Engineer: The surface this binder covers is a mostly helical patch on an ATPase from Pseudomonadota, with hydrophobic side chains bordered by arginines and short loops.

The target sequence is: MAEPSALARRFIDRGVALDPGQRRAADALDALRLQARPGPGWPLRRPPPQTGAYLWGEPGRGKTMLMDGLFSLSDAPAQRIHYHQFLRDLHRGLAQAGGEQANYLPALARRVAAQSRLFCLDEFHLHDIADAILMERFLTVLLEERVLVILTSNYAPEQLLPDPQLHRYALRVIALIQRHMQVLHLDGDRDYRYREAAAGEHYLHPCGADAEQHLRRLLQEQGRSVGPAAAVSLSGRPLSARAQSPDCVWFDFETLCLGPRSHLDYLEMSERWHTVVVSDIAQAQLNKADGLRRFIWLVDVLYDRRQRLLLISERPIETMLREVTLSADTHRTLSRLAEMQSASFAAAAPIEMSPLCQ

The starting design, an 83-residue minibinder, is: QDFPEFFFKELSQFKNPEEFLKELRDFLENGGNIEDLLEAMYDIIFDDDDDDDDDDEDLDLLALLYVYLKNEENREIFKEYLQ

A model of the two together, with the target as the first chain:
Amino acid sequence: MAEPSALARRFIDRGVALDPGQRRAADALDALRLQARPGPGWPLRRPPPQTGAYLWGEPGRGKTMLMDGLFSLSDAPAQRIHYHQFLRDLHRGLAQAGGEQANYLPALARRVAAQSRLFCLDEFHLHDIADAILMERFLTVLLEERVLVILTSNYAPEQLLPDPQLHRYALRVIALIQRHMQVLHLDGDRDYRYREAAAGEHYLHPCGADAEQHLRRLLQEQGRSVGPAAAVSLSGRPLSARAQSPDCVWFDFETLCLGPRSHLDYLEMSERWHTVVVSDIAQAQLNKADGLRRFIWLVDVLYDRRQRLLLISERPIETMLREVTLSADTHRTLSRLAEMQSASFAAAAPIEMSPLCQ
Amino acid sequence: QDFPEFFFKELSQFKNPEEFLKELRDFLENGGNIEDLLEAMYDIIFDDDDDDDDDDEDLDLLALLYVYLKNEENREIFKEYLQ
């Protein structure tokens, strides 16, 4: 019987049962930790070819738990940050760099390397070409500096930026991951069952006052304030909201998805409001590449953040999306919209065992 | 030294400065999605070369341009430097 790694033992000692995939990942992470330490053995050994790990799997598979366990076990200087915060810090630093901006990304990576031997980045993903450029450049230098890099993600490396029109921009990041990191899939043995929500349908049609009244009534019955129309600020720009309250914001599709929005605008929204309502969604608007792309980005952000999305569209939103002539991204969006309707989406997913597994 | 002045000094080392300037002018004159600008410029950087050694400085410059132009007020400032 093989002895558990130090990382696996740490979980065992705390009473945490690791499934076989989690155990294999814990042992792999611990091996990487030990390889990264300076040692008295081979004083001139060549460094190992891999200096990182990419943990991926569906939400709730223990990716963050394993990464945080490794982080707490490290006796070397280490950093751990959420991807959204890292991007925000990166953009701020780039804007402040002044006349020395050309070397900012390499200099930042070298500063991280000087301060840390372990760098953990939680909830990694690519939403657009800007993410791909920024992450490729930062990770290239950090890996050259031999920092142990740990990424967690909901996506396999090959699934990063999956839109066929955009996927080519992720290829350099994918190659970095596949060449320099162990890719560890947490697939789990647990069966999760969830059902589509039976009460309070999230996606209404057709557009009009009846659907809007129904949605307002539904939110009021749940104790949520809808609020009055307001101008709200996203990234320093005013946008006209149909309604705004501390926990809910309501836009029409044109305002939210047919203007100059980026993925980071939708991230800011997800941090400020738990519930997002989008109304007046027309087929003609989804047929526009810009509108569709931004709607896909919106859904991706809200899905990743476990936020509530309510829609009012011309026809059933699933039908409208199937009539757009596309793409692996549209299929992903349909799947995510379906999951986002379930009663358990914004809460911990229920775990049910099959009666035959007794 | 402000960013547009810095950018134009560095641009002379860019692989395809005239194509890059064309896309930048089109974006600033006609408006649009900054993501479309990034896609066009990325394609300019990589249209002739599978080896990425020389491309790193161009990518760094593109990242800086993105951050600067994400602020719409900066787009008007930058437009003045083009003419």

Analyst: Every structure and outcome here is computed, and no affinity is measured. The binder's third helix lies along target I129 and Y169, and its fourth runs from target R137 toward H91 and L94. Each mutant is compared with the reference, the best design so far.

Engineer: Take F6Y/E39M. Binder F6, in the first helix, rests on target G99 and A102, and E39, in the third, on I129 and Y169.

Analyst: The calculation strongly favors this mutant, and it becomes the reference. Y6 hydrogen-bonds to the backbone of target A102, while M39 keeps the glutamate's partners. Methionine probably suits those hydrophobic neighbors better than a charge does, but either mutation could account for the gain.

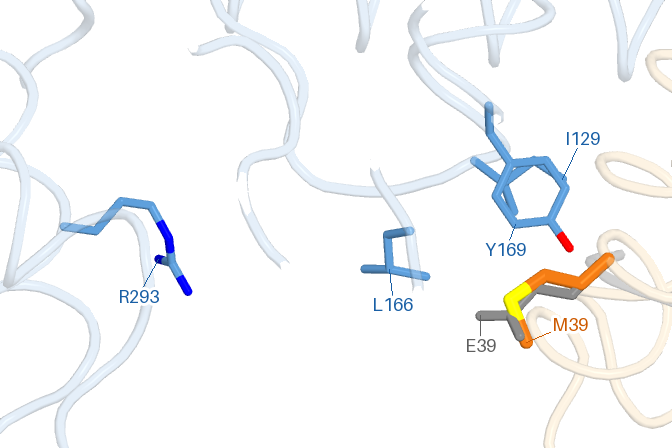
E39M among target I129, L166, Y169 and R293, with the old side chain gray, the new one orange and target residues blue. Dashes in these pictures mark polar contacts in a single prediction; the discussion ignores those that don't recur across predictions.

Engineer: What about D2G/Y66K? Binder D2, in a loop, grazes target G99, and Y66, in the fourth helix, sits against A130.

Analyst: It is predicted to bind much worse. No reliable bound arrangement emerges, so there are no new contacts to read. Losing the ring at 66 may matter more than losing D2's marginal contact.

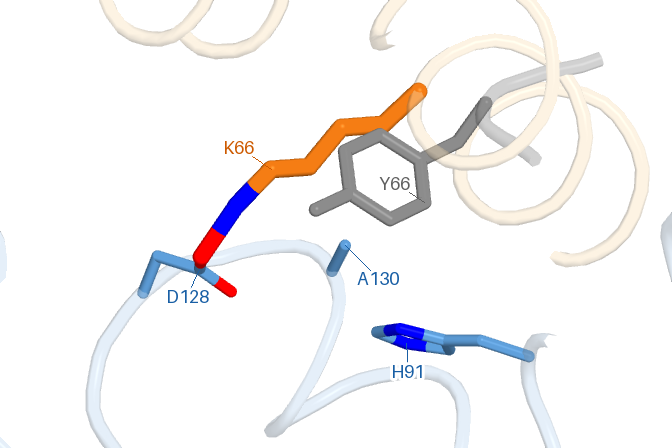
Y66K beside target H91, D128 and A130.

Engineer: And L38Q/V67I? Binder L38 lies against target I129 and A130, and V67 against L94 and A95.

Analyst: That pair comes out far behind in the prediction. Q38 retains only I129, I67 shifts to target H91 and L134, and binder M39 loses both I129 and Y169. The larger isoleucine may displace the helices, though its effect isn't separated from the glutamine's.

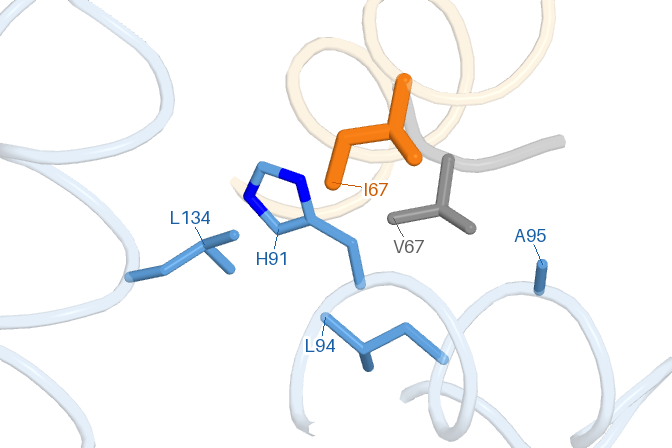
V67I with target H91, L94, A95 and L134.

Engineer: Consider Q1H/D43E. Binder Q1 touches target E100. D43 forms a salt bridge with R168, and both hydrogen-bonds to Y169 and packs against it.

Analyst: The calculation heavily disfavors it. H1 hydrogen-bonds to target E100, and E43 keeps both polar interactions but loses the packing on Y169. Such small contact changes don't explain so large a drop.

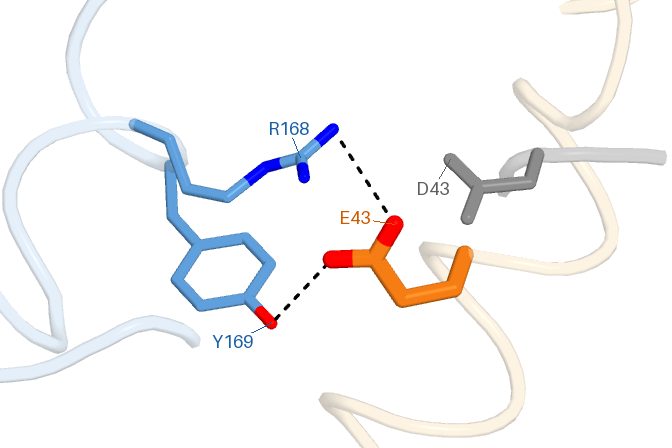
D43E next to target R168 and Y169.

Engineer: How does M39I/Y66N fare? Binder M39 contacts target I129 and Y169, and Y66 contacts A130.

Analyst: It is predicted to bind worse. I39 keeps both partners, whereas N66 hardly reaches target A130. That suggests asparagine is too small to replace the ring, although branching at 39 could also cost something.

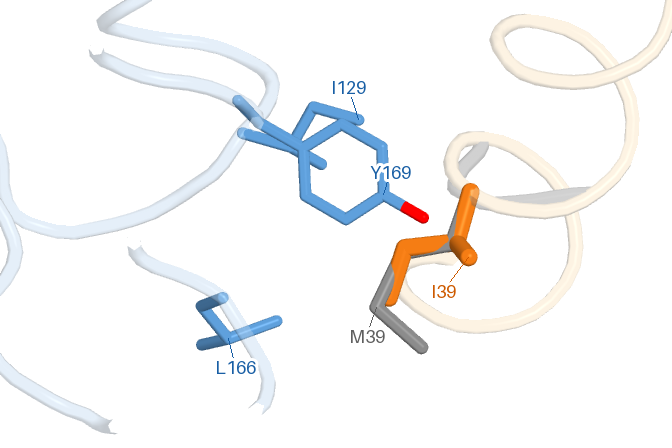
M39I near target I129, L166 and Y169, with the old binder superimposed on the new pose.

Engineer: What happens with Y6R/L59R? Binder Y6 hydrogen-bonds to the backbone of target A102, and L59, in the fourth helix, leans on I133 and R137.

Analyst: This one falls far behind in the prediction. R6 only brushes target G99 and A102, and R59 ends up beside R172, another positive charge. Binder F46 and L62 lose their packing too. Repulsion at this arginine-rich edge is a plausible contributor.

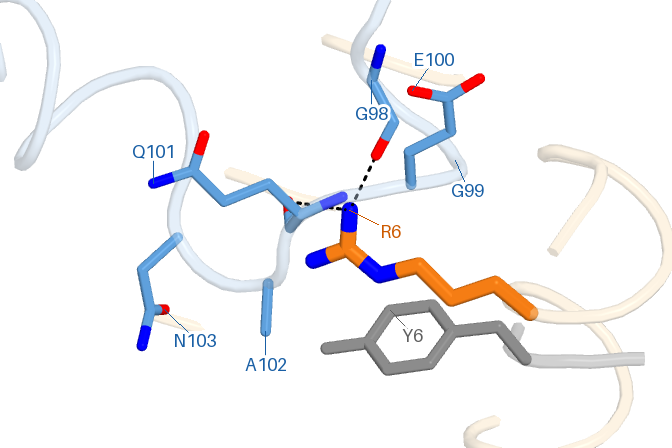
Y6R alongside the target stretch from G98 to N103.

Engineer: Now L64Y/K70D. Binder L64 sits on target L94 and A102, and K70 on H91.

Analyst: The prediction is essentially unchanged, so the reference stays. Y64 packs against target L94 and Q101 and hydrogen-bonds to the L94 backbone, while D70 nearly loses H91. A gain and a loss may cancel, or both mutations may be neutral.

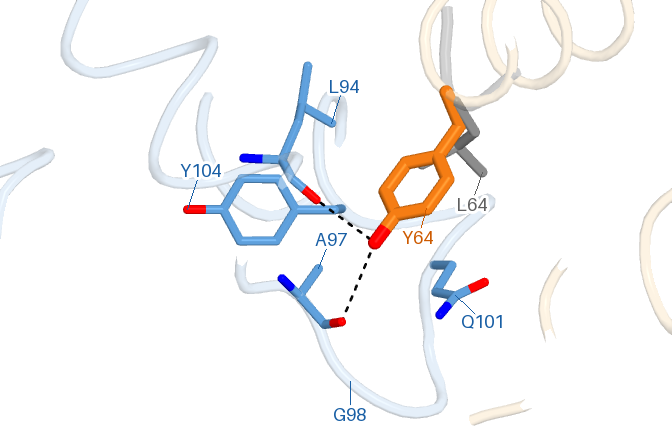
L64Y among target L94, G98, Q101 and Y104, with the old binder overlaid on the new pose.

Engineer: What of D60Y/L62Y? Binder D60 touches target P106 and forms a salt bridge with R137, and L62 rests on I133.

Analyst: It is strongly disfavored by the calculation. Y60 reaches target A102, L134 and R137, but Y62 finds no lasting partner. Binder D56 and position 60 both lose their salt bridges to R137, and binder E57 picks one up. The new contacts apparently don't compensate for the disrupted ones.

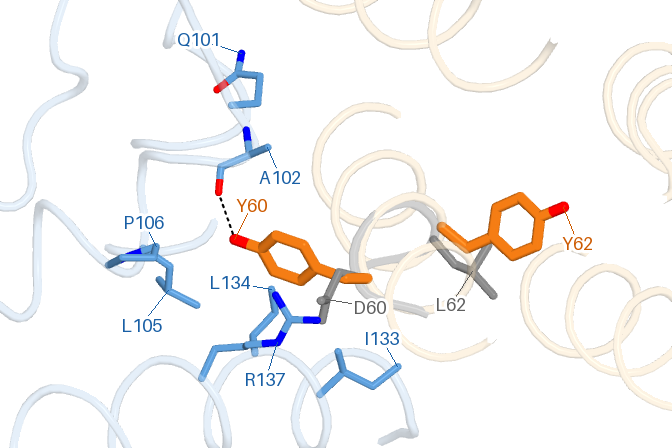
D60Y and L62Y near target A102, P106, I133, L134 and R137, with the old binder placed on the new pose.

Engineer: Take D43W/F46D. Binder D43 engages target R168 and Y169, and F46 lies against R172.

Analyst: Predicted binding is much worse, and the binder gets no dependable placement. Tryptophan cannot form the salt bridge, and aspartate lacks a flat ring to lay against arginine. Either loss might be responsible.

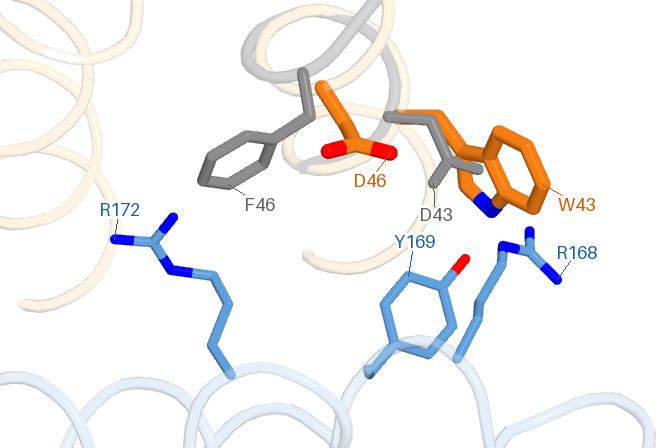
D43W and F46D by target R168, Y169 and R172, with the mutant overlaid on the earlier design's pose.

Engineer: And F3L/D60S? Binder F3 skims target G98 and G99, while D60 contacts P106 and pairs with R137.

Analyst: The mutant comes out well behind in the prediction, with no trustworthy bound structure. Both mutants that remove the charge at 60 fare badly, which suggests the salt bridge matters, though each carries a second mutation.

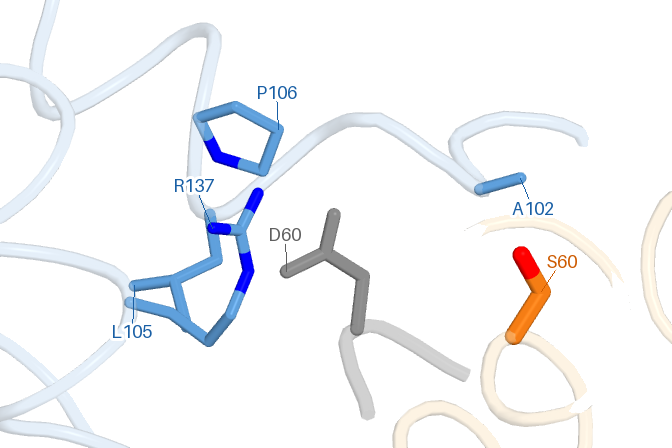
D60S near target A102, L105, P106 and R137, with the mutant superimposed on the earlier design's pose.

Engineer: What about L38Q/L64Y? Binder L38 contacts target I129 and A130, and L64 contacts L94 and A102.

Analyst: This combination is predicted to bind better and becomes the reference. Q38 hydrogen-bonds to the backbone of target I129, and Y64 spreads over L94, Q101, A102 and L134. Binder Y42 gains a backbone hydrogen bond with target Y169, and binder E35 is no longer close to the like charge of target D128. Neither mutation improved things in its earlier pairing, so they may cooperate, or V67I and K70D may have masked their value.

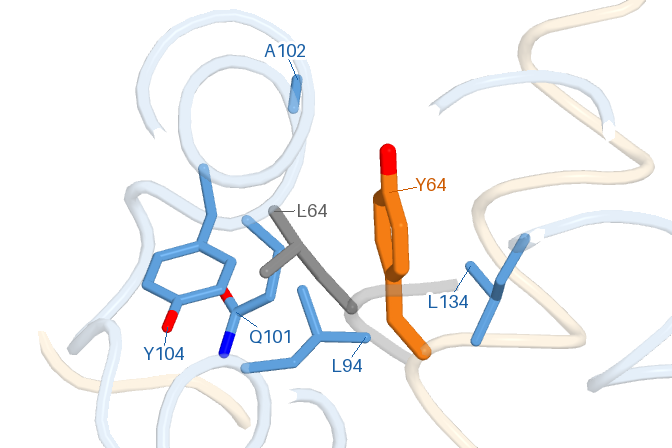
L64Y surrounded by target L94, Q101, A102, Y104 and L134.

Engineer: Consider D56N/Y66K. Binder D56 forms salt bridges with target R137 and R172. Y66 now hydrogen-bonds to D128 and packs against both it and A130.

Analyst: The calculation disfavors it by a wide margin. N56 still touches target R137 and hydrogen-bonds to R172, but both salt bridges are gone. K66 forms one with D128, which seems too little to offset losing the charge at 56 and the ring at 66.

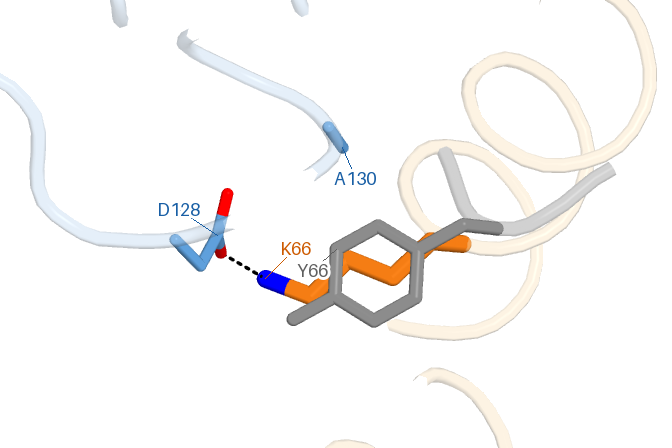
Y66K facing target D128 and A130.

Engineer: How about Y64L/Y66H? Binder Y64 covers target L94, Q101, A102 and L134, and Y66 engages D128 and A130.

Analyst: It is predicted to bind far worse. L64 keeps only target L94 and Q101. H66 preserves the hydrogen bond to D128 and the contact with A130, but no longer packs against D128. The smaller side chains probably cover this surface less well.

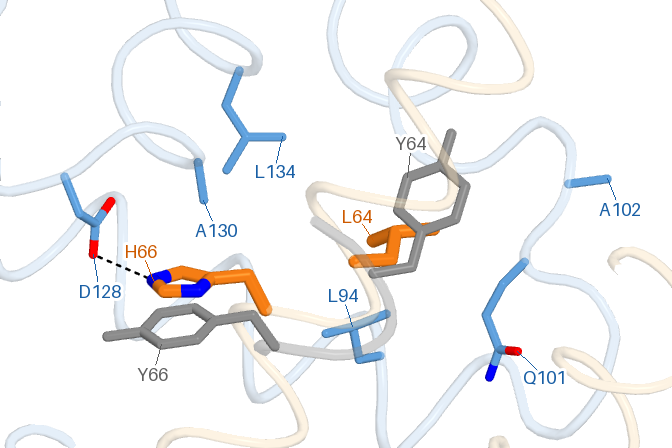
Y64L and Y66H with target L94, Q101, A102, D128, A130 and L134.

Engineer: Which design is best overall?

Analyst: The one carrying F6Y/L38Q/E39M/L64Y. The calculation favors it greatly over the start and models its interface with confidence.

Its sequence is: QDFPEYFFKELSQFKNPEEFLKELRDFLENGGNIEDLQMAMYDIIFDDDDDDDDDDEDLDLLAYLYVYLKNEENREIFKEYLQ

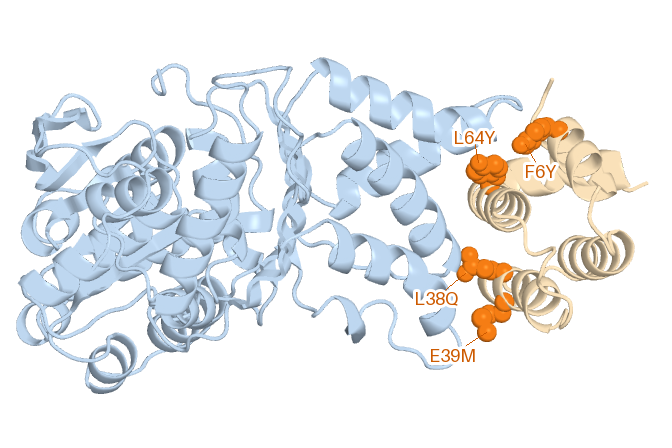
The whole final complex, with the target pale blue, the binder pale orange and side chains that differ from the start as orange spheres.

Engineer: So what does this target want from a binder?

Analyst: The predictions favor aromatic coverage flanked by acids, although the paired mutations make each single preference an inference. Binder Y42 covers target I129, I133 and Y169, Y64 spans L94 to L134, and Y66 meets D128 and A130. Binder F46 lies against target R168, and F3 and Y6 touch Q101 and G99. Aspartates at binder 56 and 60 pair with target R137, and the one at 56 also reaches R172.

The favored design also has glutamine at binder 38 to bond with the I129 backbone, methionine at 39 against target Q165 and L166, and a compact valine at 67 against H91 and L94. The predictions argue against neutralizing those aspartates, putting a positive charge near R172, replacing Y66 with lysine, asparagine or histidine, or enlarging binder D43, L62 or V67.